# Nanobody design against a Paenibacillus helix-turn-helix regulator

A glutamine on one helix of the target offers an amide that can both donate and accept hydrogen bonds, with leucines close by. The target is a helix-turn-helix transcriptional regulator from Paenibacillus sp. 481, possibly a single domain of it, and the binder is a 115-residue nanobody. All structures and binding changes here are computed predictions, with no laboratory measurement behind them.

Target sequence: MIEPRNWLIRCRGSRTQIEVAQLSLIQRSSYSNIERGRRDPSVSVAKRIGQALGFQWQRFFEGSDAIDCDRVEAVLTRDKHSRLTNTTISL

Starting nanobody: QVQLQESGGGLVQPGGSLRLSCAASGSTFSILATGWYRQPPGKQREWVATILRDGDTGYADSVKGRFAISRDNAKNTVYLQMNDLKPEDTAVYYCNALRRTGKSWGQGTQVTVSS

Folding the sequences together gives this model.
């Protein structure tokens, strides 16, 4: 059974799918399929989405225990060993 | 508010090149991402390329390796270098600026690739 990623819908908040896709450097249809649970993102895409919406990219791969979004800036300034995350985008 | 002005469109032969410009004015500090979209004749608008405030870029599969997006911060201008143009690249090209509280679109510039 394919279920939407409801935690991701909550992280998106008032932004549109088009806006998140733009910030994530992917097509809107690709973002929509990821949000609807129809496909998993690549690691690079997961990192861009996480940076855009303020959560750690590993969340895509941790199952159904969703938590609320955290701001990426606070996480990045605390843990430099998460080097797979690119430069912080100020929002 | 942010205003965008596209320029650089025109008629070009297949295999040719064009550079589009998107000049931004107003509250340009608030821009988080600038992108190019295109609307081919009779089709829906589609994403082409985006550059983020931090300089990361992304491209639609159909243009990878042929198009390059760049930014000149001193001129508040984003460019789309289009090389090896094909008839299927014919479209009205729009630039778009995403801000925290909204987005701005340019008026569009026509690109026609024809023998």
């Amino acid at each position: 059974m394919i279920e939407p990623r409801n935690w991701l819908i909550r992280c998106r908040g008032s932004r549109t799918q088009i806006e998140v896709a733009q910030l994530s450097l992917i097509q809107r249809s690709s973002y929509s399929n990821i949000e609807r649970g129809r496909r998993d993102p690549s690691v690079s895409v997961a990192k861009r989405i996480g940076q855009a919406l303020g959560f750690q990219w590993q969340r895509f791969f941790e199952g159904s225990d969703a938590i609320d979004c955290d701001r990426v800036e606070a996480v990045l300034t605390r843990d430099k060993h998460s080097r797979l995350t690119n430069t912080t985008i100020s929002l | 508010q942010v205003q965008l002005q596209e320029s650089g469109g025109g008629l070009v032969q297949p295999g040719g090149s064009l550079r589009l410009s998107c000049a931004a004015s107003g509250s340009t500090f608030s821009i988080l991402a600038t992108g190019w979209y295109r609307q081919p004749p009779g089709k829906q608008r589609e994403w082409v390329a985006t550059i983020l405030r931090d300089g990361d870029t992304g491209y639609a599969d159909s243009v990878k390796g042929r198009f390059a997006i760049s930014r000149d911060n001193a001129k508040n201008t984003v460019y789309l270098q289009m090389n090896d143009l094909k008839p299927e690249d014919t479209a009205v090209y729009y630039c778009n600026a995403l801000r925290r509280t909204g987005k701005s679109w340019g008026q569009g510039t026509q690109v026609t690739v024809s023998s």

Numbering runs sequentially along each chain rather than following an antibody scheme. Initially, the binder's Asn96 hydrogen-bonds to target Gln22, with binder Ala33, Thr50 and Leu98 around it. Binder Trp47 covers the target's Leu25–Gln27 loop. Each step changes the current lead, the best design so far, and is compared with it.

## 1. D54L

D54L leaves predicted binding about level, and the starting design stays the lead. Neither aspartate nor leucine at this CDR2 position makes lasting contact with the target, which probably explains why losing the charge matters so little.

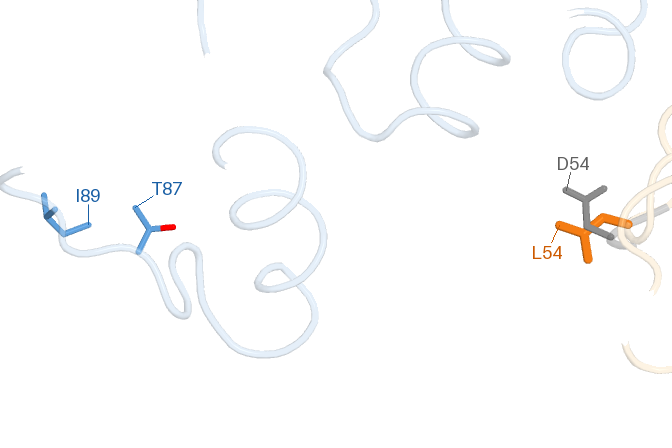
D54L near target Thr87 and Ile89, with the old side chain gray, the new one orange and target residues blue. The close-ups each come from a single predicted structure, whose polar contacts are dashed; the text follows the consensus of the predictions, so the two can differ.

## 2. G58V

G58V is predicted to diminish binding. The CDR2 glycine grazes target Leu25, and with valine the binder cannot be placed reliably. A branched side chain may crowd this spot or strain the backbone.

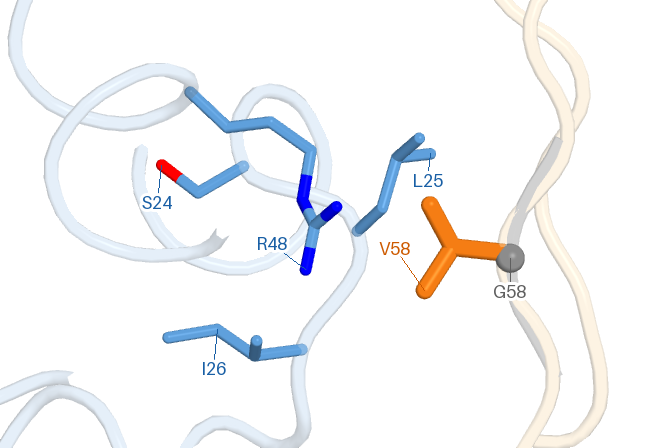
G58V overlaid on the earlier pose, near target Leu25 and Ile26.

## 3. L98F+K103P

Predicted affinity falls with L98F+K103P. In CDR3, Leu98 had rested against target Glu19, Gln22 and Leu23, while Lys103 brushed target Thr16 and Glu19. The variant's pose is uncertain, and this step cannot separate the larger ring from the backbone-restricting proline.

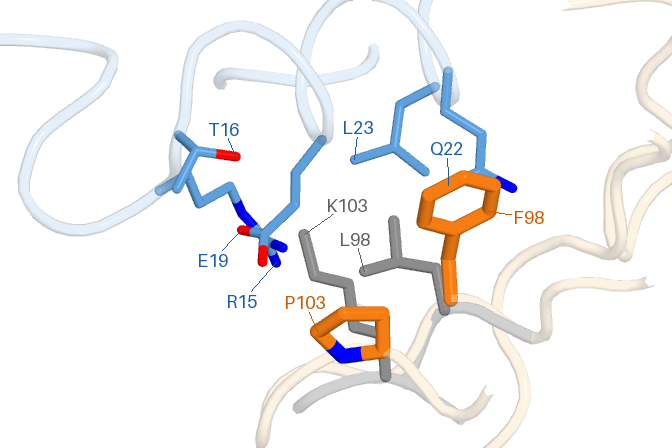
L98F+K103P overlaid on the earlier pose, near target Thr16, Glu19, Gln22 and Leu23.

## 4. L98F

L98F alone is also inferior by the score. Again no dependable pose emerges, so the phenylalanine is enough to cause a loss. Its rigid ring may fit the target helix less well than leucine does.

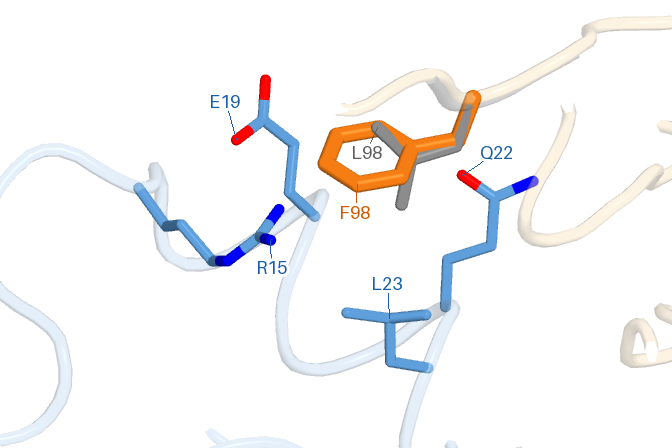
L98F overlaid on the earlier pose, beside target Glu19, Gln22 and Leu23.

## 5. L32S

With L32S, predicted affinity falls. The CDR1 leucine lies against target Leu91, and the serine variant has no well-defined placement. A small polar side chain plausibly gives up useful hydrophobic contact.

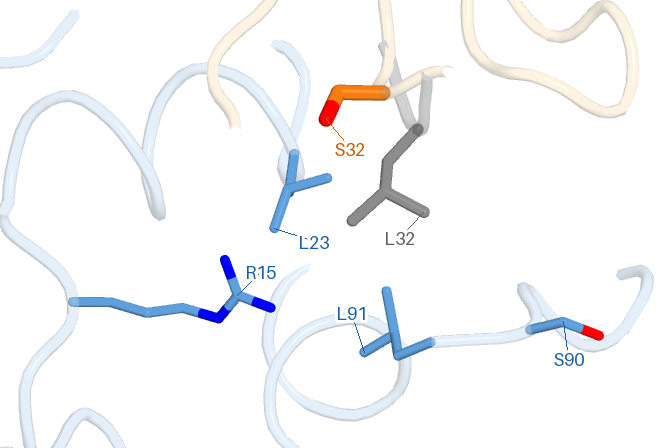
L32S overlaid on the earlier pose, near target Leu23 and Leu91.

## 6. D56Q+T57M

D56Q+T57M is predicted to boost binding greatly and becomes the current lead. Both CDR2 positions only skim target Leu25 before and after, and binder Gln56 now also reaches lightly to target Arg48. Such faint contacts do not explain so large a gain, and neither change can be credited alone.

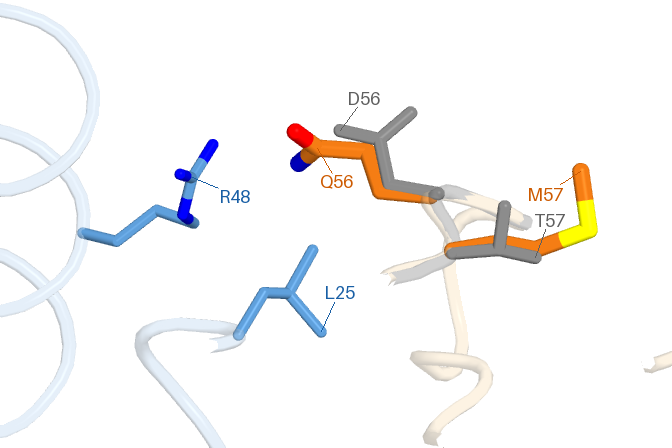
D56Q+T57M near target Leu25 and Arg48, with the old binder overlaid on the new pose.

## 7. L52A

Predicted affinity falls steeply with L52A. The CDR2 leucine spans target Leu23 and Leu25, whereas alanine leaves the binding mode unresolved. A methyl group is probably too short to cover this hydrophobic pair.

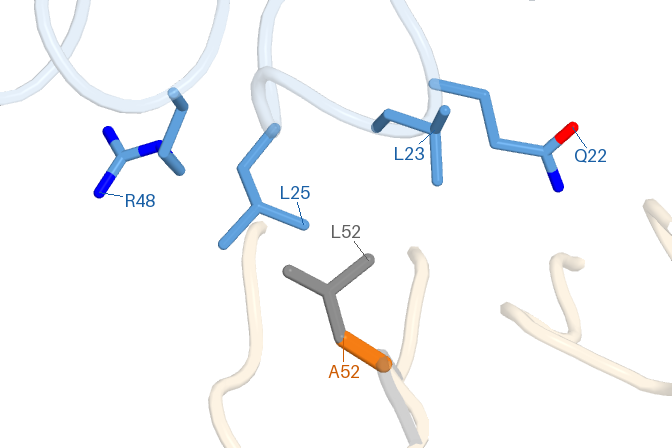
L52A overlaid on the earlier pose, beside target Leu23 and Leu25.

## 8. K103L

K103L is superior by the score and is carried forward. The CDR3 lysine only brushed target Thr16 and Glu19, but leucine settles against Ile18 and Glu19. The binder's framework Tyr37 gains contact with target Ile18 and a hydrogen bond to Gln22, while binder Leu98 picks up target Leu76. A nonpolar side chain beside Ile18 seems to help this whole edge close up.

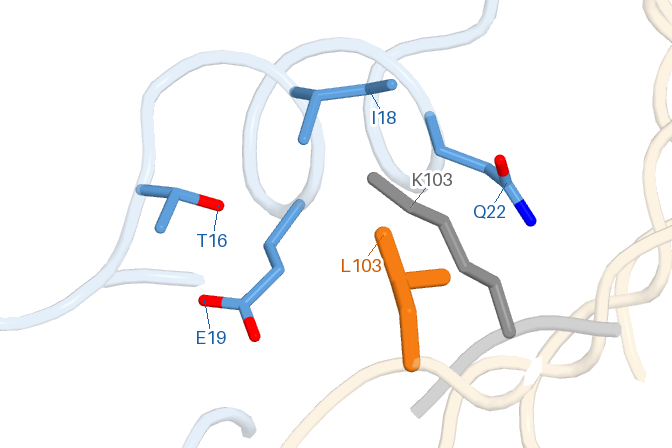
K103L beside target Thr16, Ile18, Glu19 and Gln22.

## 9. L103R

L103R is predicted to diminish binding, so leucine stays. Arginine keeps the contacts with target Ile18 and Glu19 and adds a hydrogen bond to Gln22, which binder Leu98 now also touches. However, binder Tyr37 loses its contacts with both Ile18 and Gln22, hydrogen bond included. The arginine appears to displace a more useful partner.

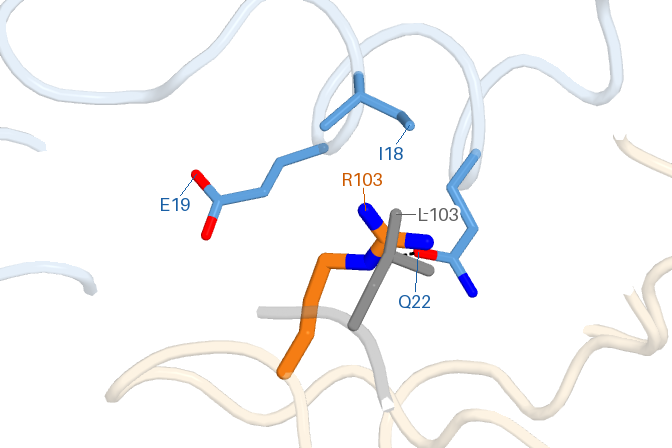
L103R beside target Ile18, Glu19 and Gln22.

## 10. G58P

By the score, G58P is far inferior. The glycine's slight contact with target Leu25 gives way to an unreliable pose. Proline adds bulk and restricts the backbone, and either could disturb this part of CDR2.

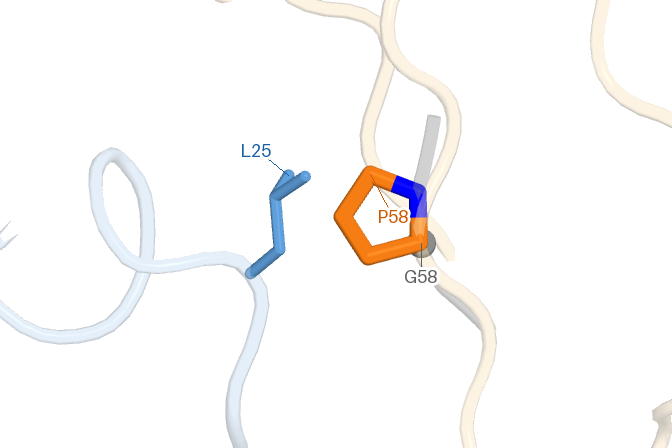
G58P overlaid on the earlier pose, near target Leu25.

## 11. A33I+R100P

A33I+R100P brings a large fall in predicted affinity. In CDR3, Arg100 had hydrogen-bonded to the backbone of target Val75 and paired backbone to backbone with Thr77. Proline, which lacks an amide hydrogen, holds no lasting contact. In CDR1, Ala33 lightly touched target Gln22 and Leu23, while isoleucine meets Leu23, Gln51 and Ala52. The binder shifts, forming new contacts but pulling its Tyr37 off target Ile18 and Gln22. Either change could be responsible.

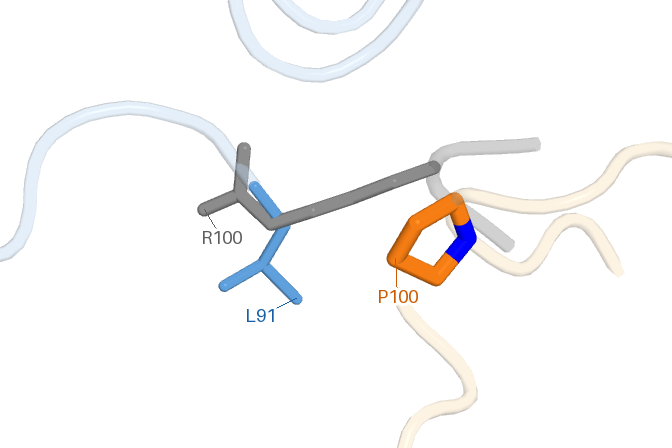
R100P with target Leu91, the old binder overlaid on the new pose.

## 12. L98F

On the current lead, L98F is predicted to diminish binding sharply. Phenylalanine keeps target Glu19 and Leu23 but misses Leu76. Binder Arg100 loses its backbone pairing with target Thr77, and binder Leu103 leaves target Ile18 and Glu19. The ring seems to unseat its CDR3 neighbors, consistent with the earlier losses.

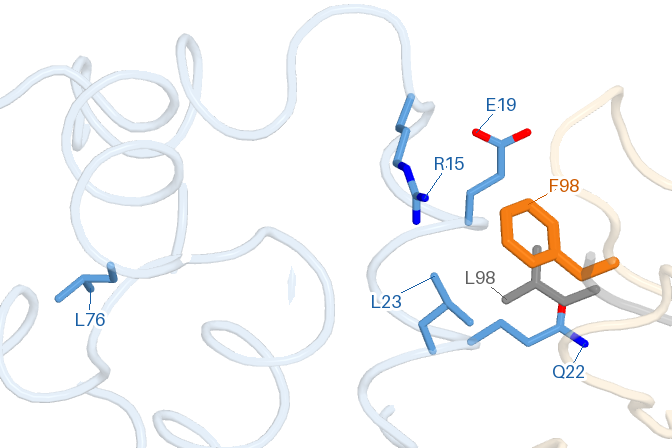
L98F among target Glu19, Gln22, Leu23 and Leu76.

## 13. L103M

Predicted affinity holds roughly steady with L103M, and the lead keeps leucine. Methionine covers the same target Ile18 and Glu19 and also reaches Gln22. Either uncharged, hydrophobic side chain appears to serve here.

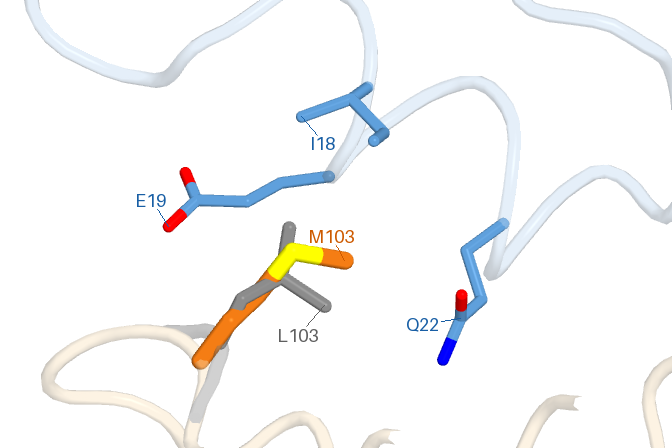
L103M beside target Ile18, Glu19 and Gln22.

## 14. G58Y

G58Y proves far inferior by the score. With tyrosine replacing the glycine next to target Leu25, the complex cannot be modelled with confidence. Together with valine and proline, this suggests little room for a side chain, or a backbone shape that needs glycine.

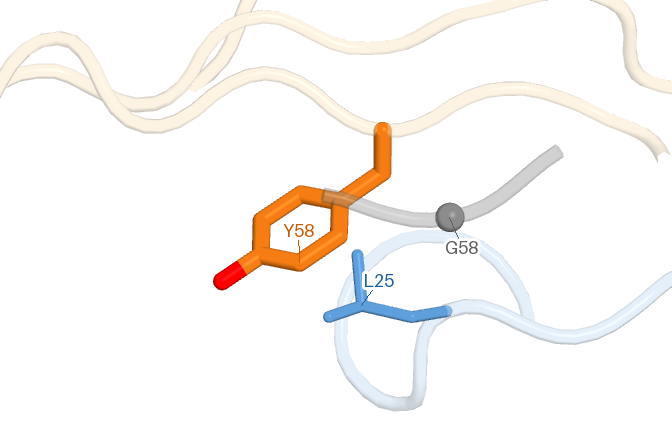
G58Y near target Leu25.

## 15. T34R+N96G

Predicted affinity falls heavily with T34R+N96G. Thr34 in CDR1 had grazed target Gln22, and Asn96 in CDR3 had hydrogen-bonded to it. The variant finds no trustworthy pose. Removing the amide partner or introducing a long, charged side chain could each account for this.

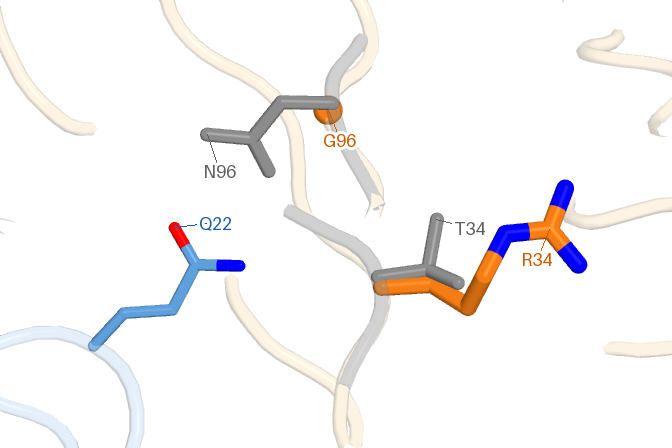
T34R+N96G overlaid on the earlier pose, around target Gln22.

## 16. G35Y

G35Y is predicted to diminish binding severely. This CDR1 glycine sits just within reach of target Gln22, and tyrosine leaves the binder's placement in doubt. The ring probably takes space that the target's glutamine needs.

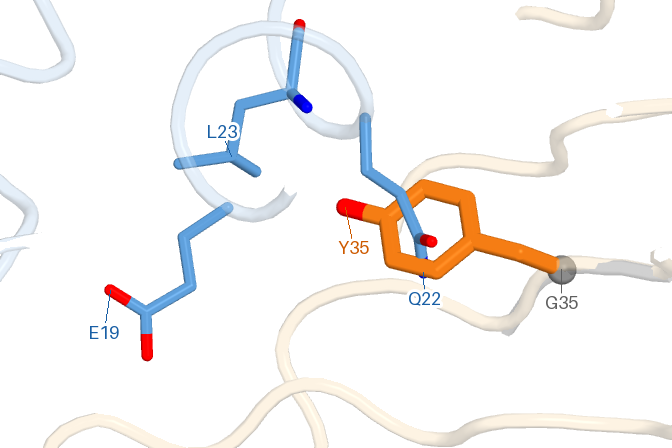
G35Y overlaid on the earlier pose, near target Glu19, Gln22 and Leu23.

## 17. L52Y

The score rates L52Y far inferior. Leucine's fit against target Leu23 and Leu25 is replaced by an uncertain pose. Since alanine also fared badly, this spot seems to want a medium-sized aliphatic side chain.

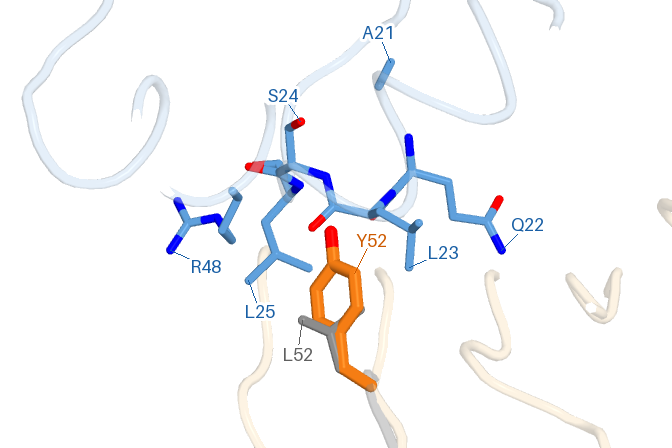
L52Y overlaid on the earlier pose, near target Leu23, Leu25 and Arg48.

## 18. R99L

R99L makes no clear difference to predicted binding and is not kept. The CDR3 arginine only skims target Leu76, and leucine makes no consistent contact, so this side chain likely contributes little.

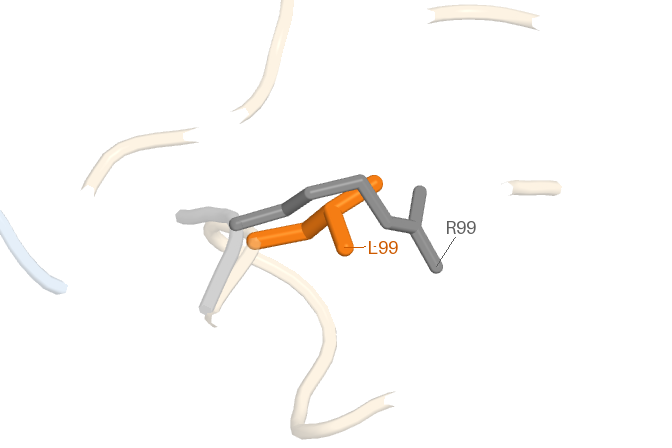
R99L, with no target residue close enough to be drawn.

## The resulting design

The best design carries D56Q+T57M+K103L. It is far superior to the start by the score, and its interface is predicted with confidence.

Final nanobody: QVQLQESGGGLVQPGGSLRLSCAASGSTFSILATGWYRQPPGKQREWVATILRDGQMGYADSVKGRFAISRDNAKNTVYLQMNDLKPEDTAVYYCNALRRTGLSWGQGTQVTVSS

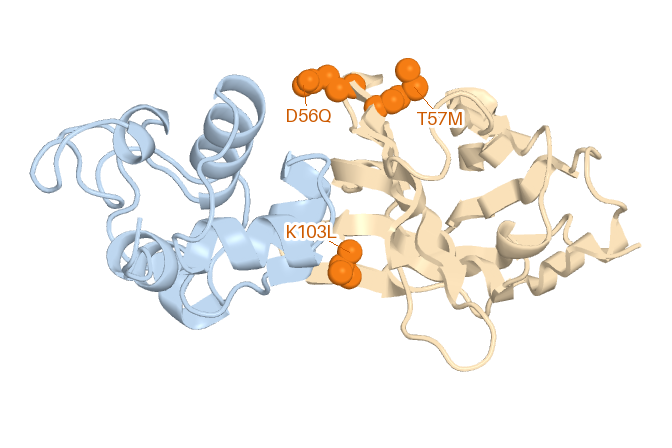
The whole final complex, with the target pale blue, the binder pale orange and side chains that differ from the start as orange spheres.

## What this target wants

The predictions favor a binder that surrounds target Gln22 with hydrogen-bond partners, here Tyr37 and Asn96, and keeps the nearby position 35 small. Hydrophobic contacts flank that center. On one side, binder Leu52 spans target Leu23 and Leu25, Thr50 meets Gln22 and Leu25, and Trp47 covers the Leu25–Gln27 loop. On the other, binder Leu98 fits target Glu19, Leu23 and Leu76, while leucine or methionine at binder position 103 joins Tyr37 and Trp105 against target Ile18.

At the edges, binder Arg100 hydrogen-bonds to the target backbone at Val75 and Thr77, and binder Gln56 to target Arg48 in the final model. Gln56 is best kept with Met57, since their predicted benefit was seen only together.

In the binder, the predictions argue against aromatic rings at 35, 52 and 98, alanine at 52, serine at 32, lysine or arginine at 103, and replacing Gly58. A33I+R100P and T34R+N96G are disfavored as pairs. Binder positions 54 and 99 accept leucine with little predicted effect.